The starting design is a helical minibinder of 89 residues, and its target is a nodulation protein from the Rhizobium/Agrobacterium group. All structures and effects here come from computer predictions, and none has been measured.

Target sequence: MSIVGRLISRFPHRELPIRRLLAQSAEFRAVCADYEEALAAMRHWQATNCDAKAKEYGAFASELEAEIVRMLDLSTEPKP

Starting design: QPPSFAGIAERFEEEFGGENTPLIILLDAADAVVDSPDLDKEEVAKSLEEILEENREYQSEYRDQMPEELRELVDQFEELLERTIAALQ

Predicted complex (target, then binder):
């Protein structure tokens, strides 16, 4: 699953800053990797009916998503 | 038939299902760099050099644990990065 496709699906008006930050920011790449890992962990624990763990990783994923949005908002972009 | 970063990413997704999240992130990043209308040649080369260094750091920790097929794919990625950077010199 492509991280670019997932992020554009979630933030369809942010494609250019997503691609730019992914290309230019090692910090953004690290946060995206952690976000994908948190989502995968959440899905794993949901599938095994461990609601407490699923909630824990879901909350972590929500925190990482907020960080992604913050980084996108901080990036200043000219229109093409 | 030379690969593209997008082609390597597609093959990686098909064969490994995205289980190596740092590697797929680096592949997508390299594709974004070369596909960007906003970056000049120096910026492209610099960004690809950063991605190459990150890939080498990842390999230094995990290469011994990779199956042979994944190592071959990672080698193709590294070679494409090096060739692309050299072409921009």
């Amino acid at each position: 699953m492509s991280i670019v496709g997932r992020l554009i699906s979630r933030f369809p008006h942010r494609e250019l800053p997503i691609r730019r930050l992914l290309a230019q920011s090692a910090e953004f790449r690290a946060v995206c990797a952690d976000y994908e890992e948190a989502l995968a962990a959440m899905r794993h624990w949901q599938a095994t009916n461990c609601d407490a763990k699923a909630k824990e990783y879901g909350a972590f994923a929500s925190e990482l998503e907020a960080e992604i949005v913050r980084m996108l908002d901080l990036s200043t972009e000219p229109k093409p | 038939q030379p690969p593209s970063f997008a082609g390597i990413a597609e093959r990686f997704e098909e064969e490994f299902g995205g289980e190596n999240t740092p590697l797929i992130i680096l592949l997508d990043a390299a594709d974004a760099v070369v596909d960007s209308p906003d970056l000049d040649k120096e910026e492209v080369a610099k960004s690809l050099e950063e991605i190459l260094e990150e890939n080498r750091e990842y390999q230094s920790e995990y290469r011994d644990q990779m199956p042979e097929e994944l190592r071959e794919l990672v080698d193709q990625f590294e070679e494409l990065l090096e060739r692309t950077i050299a072409a921009l010199q």

The binder rests mainly on its second helix. There, Ile25 sits among the target's Ile3, Arg29, Cys32 and Ala33, and Asp28 hydrogen-bonds to the backbone of target Ile3. Binder residues Thr21, Ala29, Ala32 and Val33 meet target Ala33, Leu22, Arg19 and Ala23, respectively. Salt bridges link the binder's loop residue Asp38 to target Arg20, and its third-helix Glu54 to target Arg29. Every mutation below is made in the binder, on the incumbent, meaning the best design so far.

What happens with Val33Phe and Glu54Trp? The predicted effect is strongly negative, and the binder cannot be placed reliably. Tryptophan cannot reproduce the salt bridge to target Arg29, and phenylalanine may be too bulky where valine met target Ala23.

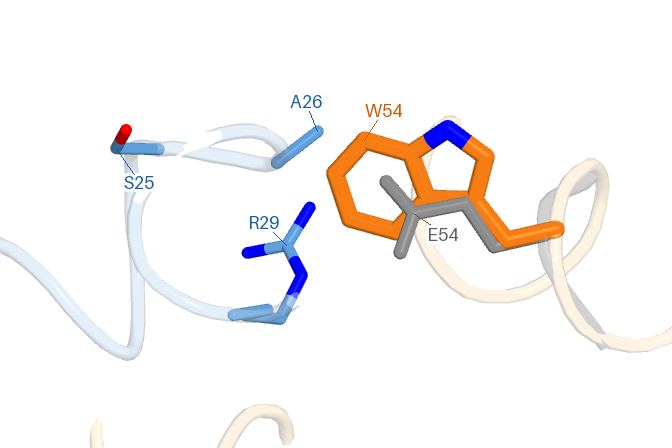
Glu54Trp, overlaid on the earlier pose near target Ala26 and Arg29, with the old side chain gray, the new one orange and target residues blue. Throughout, dashed lines are the polar contacts of just the one model drawn; the text goes by what most predictions agree on, which may be fewer bonds.

How about Glu13Asp with Glu50Tyr? This is a large predicted loss, with no dependable pose. Glu13, in the first helix, only grazed target Met1 and Ser2, and Glu50, in the third, grazed target Gln24 and Arg29. Such faint contacts do not explain the result.

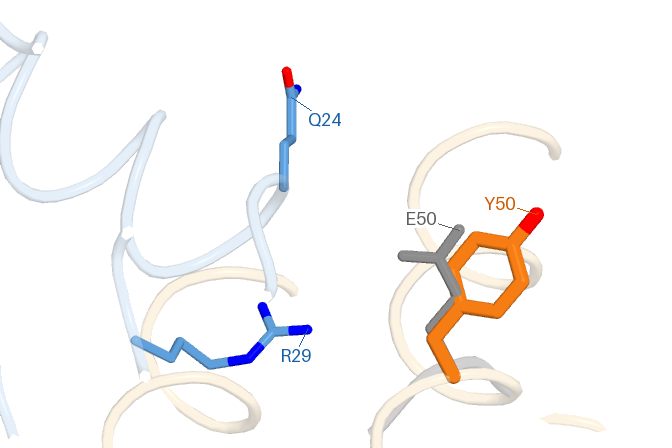
Glu50Tyr, overlaid on the earlier pose beside target Gln24 and Arg29.

What do Glu13Ile and Ile25Leu do? The predicted effect is again strongly negative, and the pose is uncertain. Leucine branches farther from the backbone than isoleucine and may fit poorly between target Ile3 and Ala33, though the lost charge at binder position 13 could also matter.

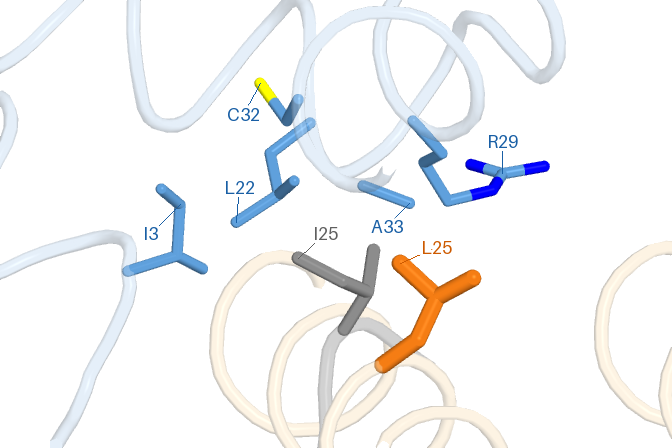
Ile25Leu, overlaid on the earlier pose among target Ile3, Arg29, Cys32 and Ala33.

Where do Ile25Arg and Glu54Thr lead? They bring a large predicted loss and no trustworthy placement. A long, positive side chain enters a mostly nonpolar site beside target Arg29, while the glutamate that paired with that arginine disappears. Both are plausibly costly.

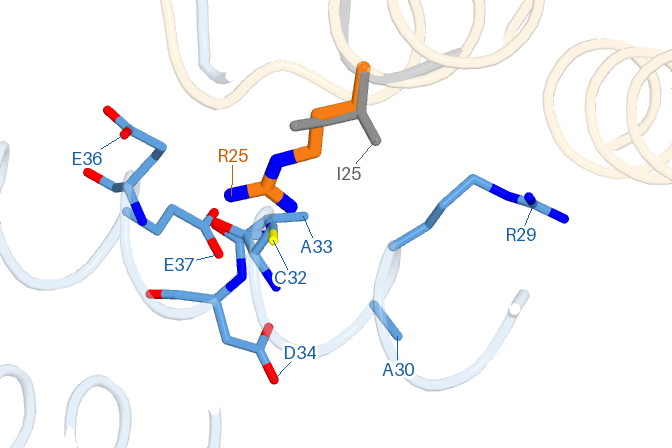
Ile25Arg, overlaid on the earlier pose near target Arg29, Cys32 and Ala33.

And Ile25Phe with Glu54Gln? The predicted effect is negative, though less severe, and the pose remains unreliable. Glutamine keeps glutamate's length but lacks its charge for target Arg29, and the aromatic ring may crowd the site that isoleucine filled.

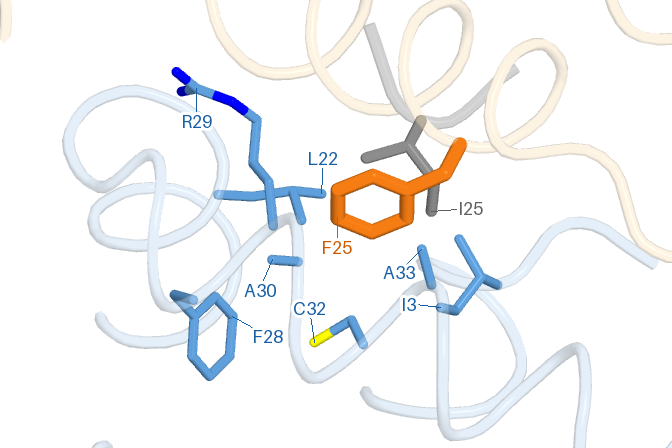
Ile25Phe with target Ile3, Leu22, Arg29, Cys32 and Ala33.

What comes of Ile25Val and Ser47Glu? The pair gives a large predicted gain and becomes the incumbent. Valine still contacts target Ile3, Arg29 and Cys32 but gives up Ala33, which binder Pro22 now covers. Binder Asn20 gains packing and a hydrogen bond with target Glu36. In the third helix, Glu47 lies against target Gln24, which serine only brushed. The smaller valine may let the helix settle more snugly, but the credit cannot be divided between the mutations.

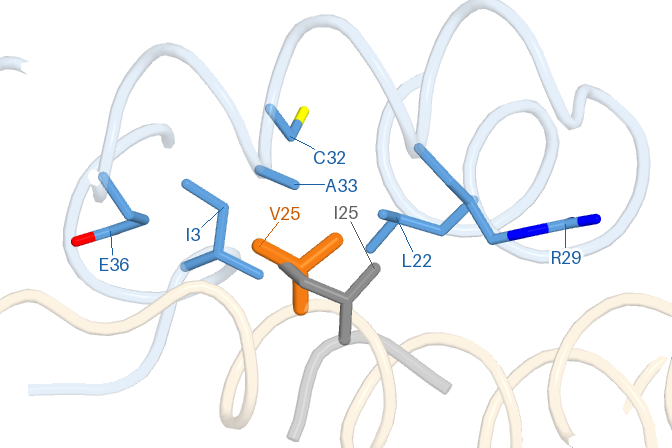
Ile25Val with target Ile3, Arg29, Cys32, Ala33 and Glu36.

How do Thr21Leu and Ala32Ile fare? Their predicted effect is positive, so both are carried forward. Ile32 keeps alanine's contact with target Arg19 and reaches target Leu22, a natural partner for a larger nonpolar group. Leu21, like the threonine before it, only skims target Glu36. The gain comes even though binder Ala29 loses its packing on target Leu22 and Arg29, and binder Asp31 loses a salt bridge to target Arg19.

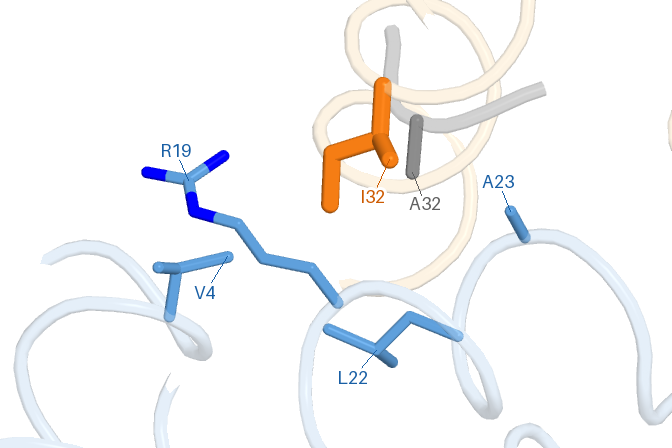
Ala32Ile with target Val4, Arg19, Leu22 and Ala23.

What follows from Pro22Ala and Glu54Asp? The result is a large predicted loss. Proline lay against target Ala33 and Glu37, whereas alanine hardly reaches Ala33. The shorter Asp54 loses the salt bridge to target Arg29 and most of the contact with target Ala26. New contacts from binder Ala29 to target Arg29 and from binder Glu47 to target Ala23 evidently do not compensate.

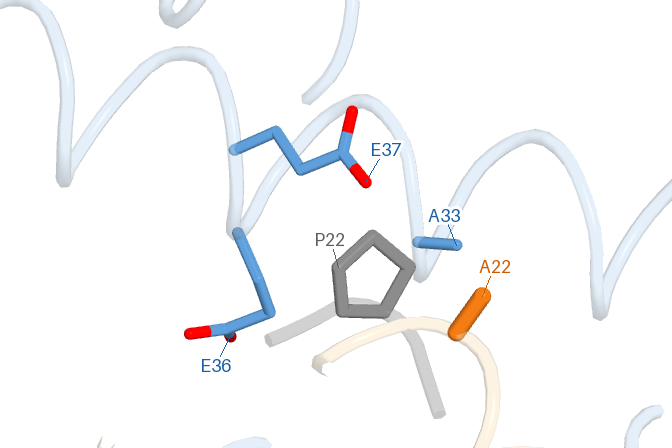
Pro22Ala with target Ala33, Glu36 and Glu37.

What about Glu13Leu with Val25Phe? The predicted effect is strongly negative, with no clear docking position. In the incumbent, Glu13 hydrogen-bonds to the backbone of target Met1, which a leucine side chain cannot do. Phenylalanine may again be too large for the site beside target Cys32.

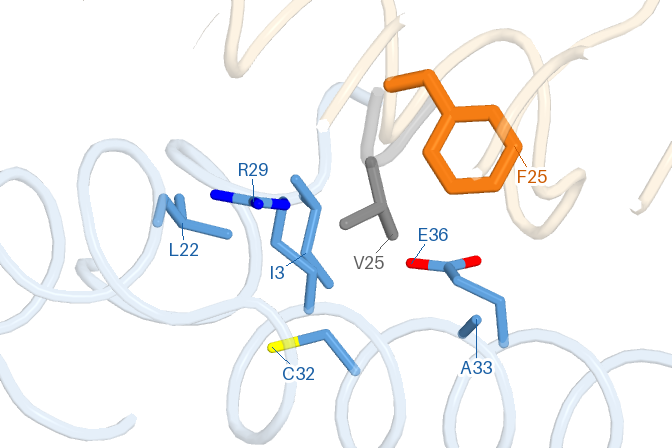
Val25Phe, overlaid on the earlier pose among target Ile3, Arg29, Cys32 and Ala33.

How does the design respond to Asn20Lys and Val25Arg? It suffers a large predicted loss, and its pose becomes doubtful. The loop residue Asn20 had hydrogen-bonded to target Glu36 and Arg43 and nestled against target Leu39 and Ala40. Lysine could be repelled by Arg43, and arginine is an unlikely substitute for valine's compact packing.

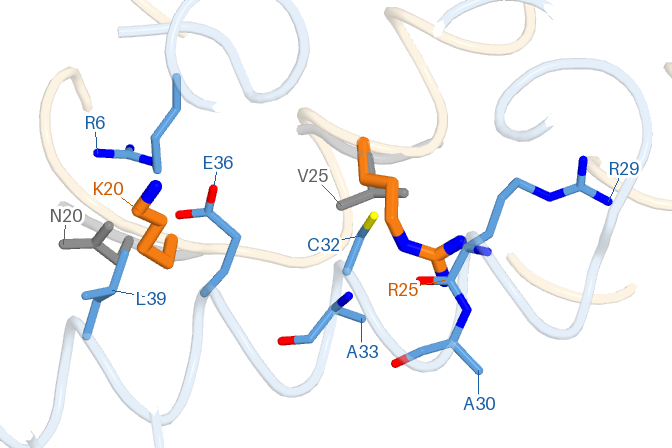
Val25Arg and Asn20Lys, overlaid on the earlier pose near target Arg29, Cys32, Glu36 and Leu39.

What changes with Leu26Trp and Asp28Val? The predicted effect is strongly negative, and no convincing pose emerges. Asp28 was hydrogen-bonding to the backbone of target Ile3 and Val4, a job valine's side chain cannot take over. Leu26 had only a glancing contact with target Arg29, so tryptophan's role is unclear.

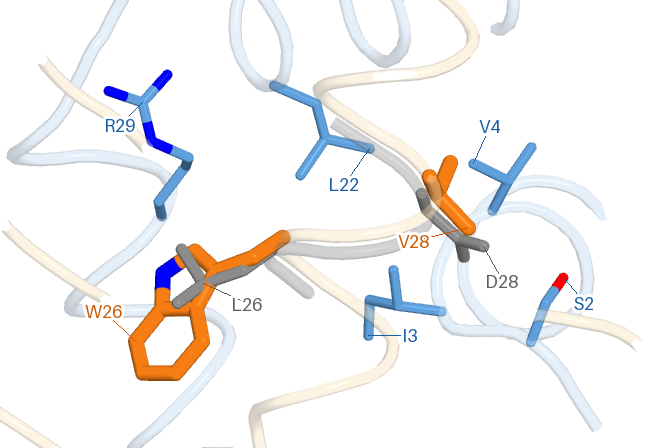
Asp28Val and Leu26Trp, overlaid on the earlier pose near target Ile3, Val4 and Arg29.

And if Leu39Phe accompanies Glu54Asp? A large predicted loss follows. The loop residue Phe39 gains packing on target Ala23 and Gln24, where leucine just brushed Gln24. Asp54 keeps the salt bridge to target Arg29 this time but loses target Ala26. Glutamate's length may therefore matter alongside its charge, although the phenylalanine could share the blame.

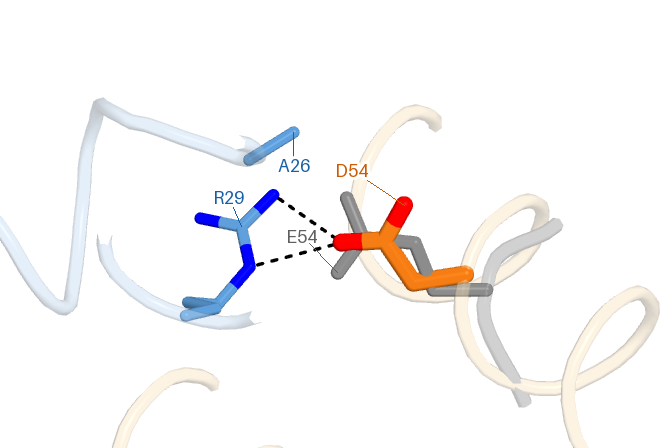
Glu54Asp with target Ala26 and Arg29.

What is the effect of Gly17Asn and Ala29Leu? It is a large predicted loss, leaving the binder without a reliable position. Gly17 made a backbone-to-backbone hydrogen bond with target Met1, perhaps using a loop shape that suits glycine. Ala29 lightly touched target Leu22 and Arg29, and there may be no room for leucine.

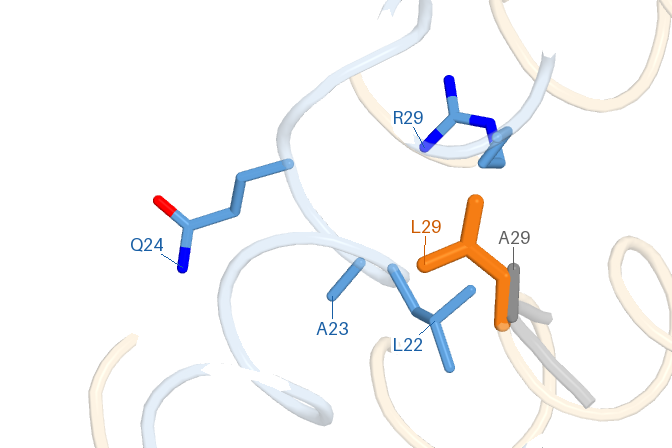
Ala29Leu, overlaid on the earlier pose near target Leu22, Ala23 and Arg29.

How do Pro22Tyr and Ile32Asp turn out? The predicted effect is strongly negative, with the pose unresolved. Aspartate might pair with target Arg19, but it puts a charge where isoleucine covered target Leu22. Tyrosine may also overfill proline's place against target Ala33 and Glu37.

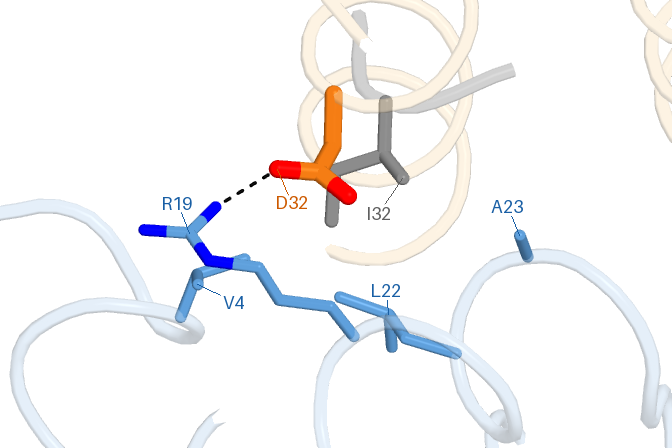
Ile32Asp with target Val4, Arg19, Leu22 and Ala23.

What do Asp28Glu and Ser36Met bring? They deliver a predicted gain and join the incumbent. Glu28 preserves the packing and backbone hydrogen bonds with target Ile3 and Val4, and also reaches target Ser2. In the loop, Ser36 had no consistent contact, while Met36 lies against target Arg20, probably along the nonpolar stem of its side chain. Either addition could account for the gain.

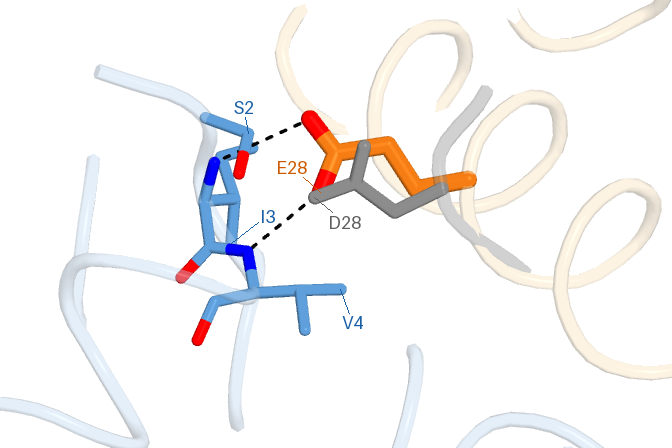
Asp28Glu with target Ser2, Ile3 and Val4.

Where do Ile24Val and Glu54Asn leave the design? They produce a large predicted loss. Binder position 24, in the second helix, trades target Ile3 for target Glu36, a less natural partner for a nonpolar group. The short, neutral Asn54 forms no salt bridge and only grazes target Ala26 and Arg29.

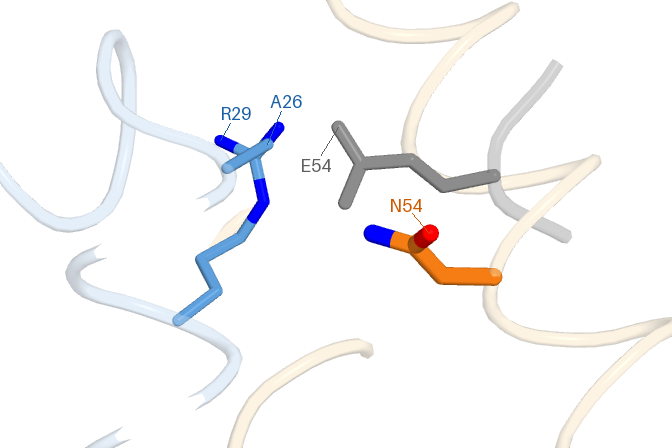
Glu54Asn with target Ala26 and Arg29.

The best design overall carries Thr21Leu, Ile25Val, Asp28Glu, Ala32Ile, Ser36Met and Ser47Glu. It is a large predicted gain over the start, with a confidently modelled interface in which Leu21 now packs against target Glu36 and Glu37.

Final design: QPPSFAGIAERFEEEFGGENLPLIVLLEAADIVVDMPDLDKEEVAKELEEILEENREYQSEYRDQMPEELRELVDQFEELLERTIAALQ

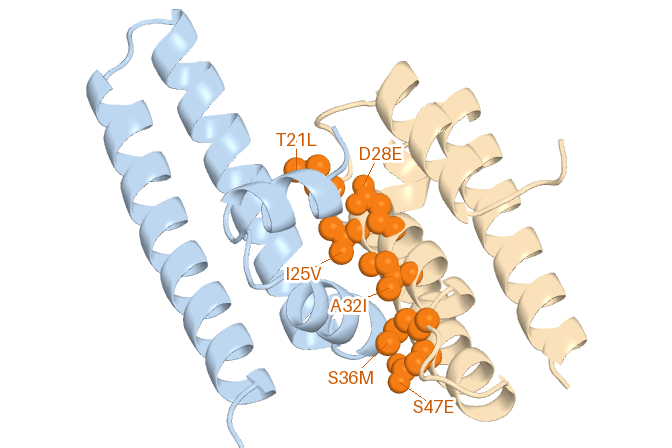
The whole final complex, with the target pale blue, the binder pale orange and the side chains that differ from the start as orange spheres.

Mutations always came in pairs, so the lessons for individual positions are inferences. The predictions favor a second helix with closely fitted nonpolar side chains: Pro22 on target Ala33, Ile24 on target Ile3, a compact Val25 among target Ile3, Arg29 and Ala33, Ile32 on target Arg19 and Leu22, and Val33 on target Ala23. At the edges, the favored design sets Leu21 against target Glu36 and Glu37, Met36 against target Arg20 and Glu47 against target Gln24.

The predictions also favor two acidic anchors. Binder Glu28 accepts hydrogen bonds from the backbone of target Ile3 and Val4, and binder Glu54 is long enough to cover target Ala26 while pairing with target Arg29. They argue against shortening or neutralizing Glu54, removing the hydrogen-bonding group at binder position 28, placing a charge at 32, or putting anything bulkier than isoleucine, or positively charged, at 25.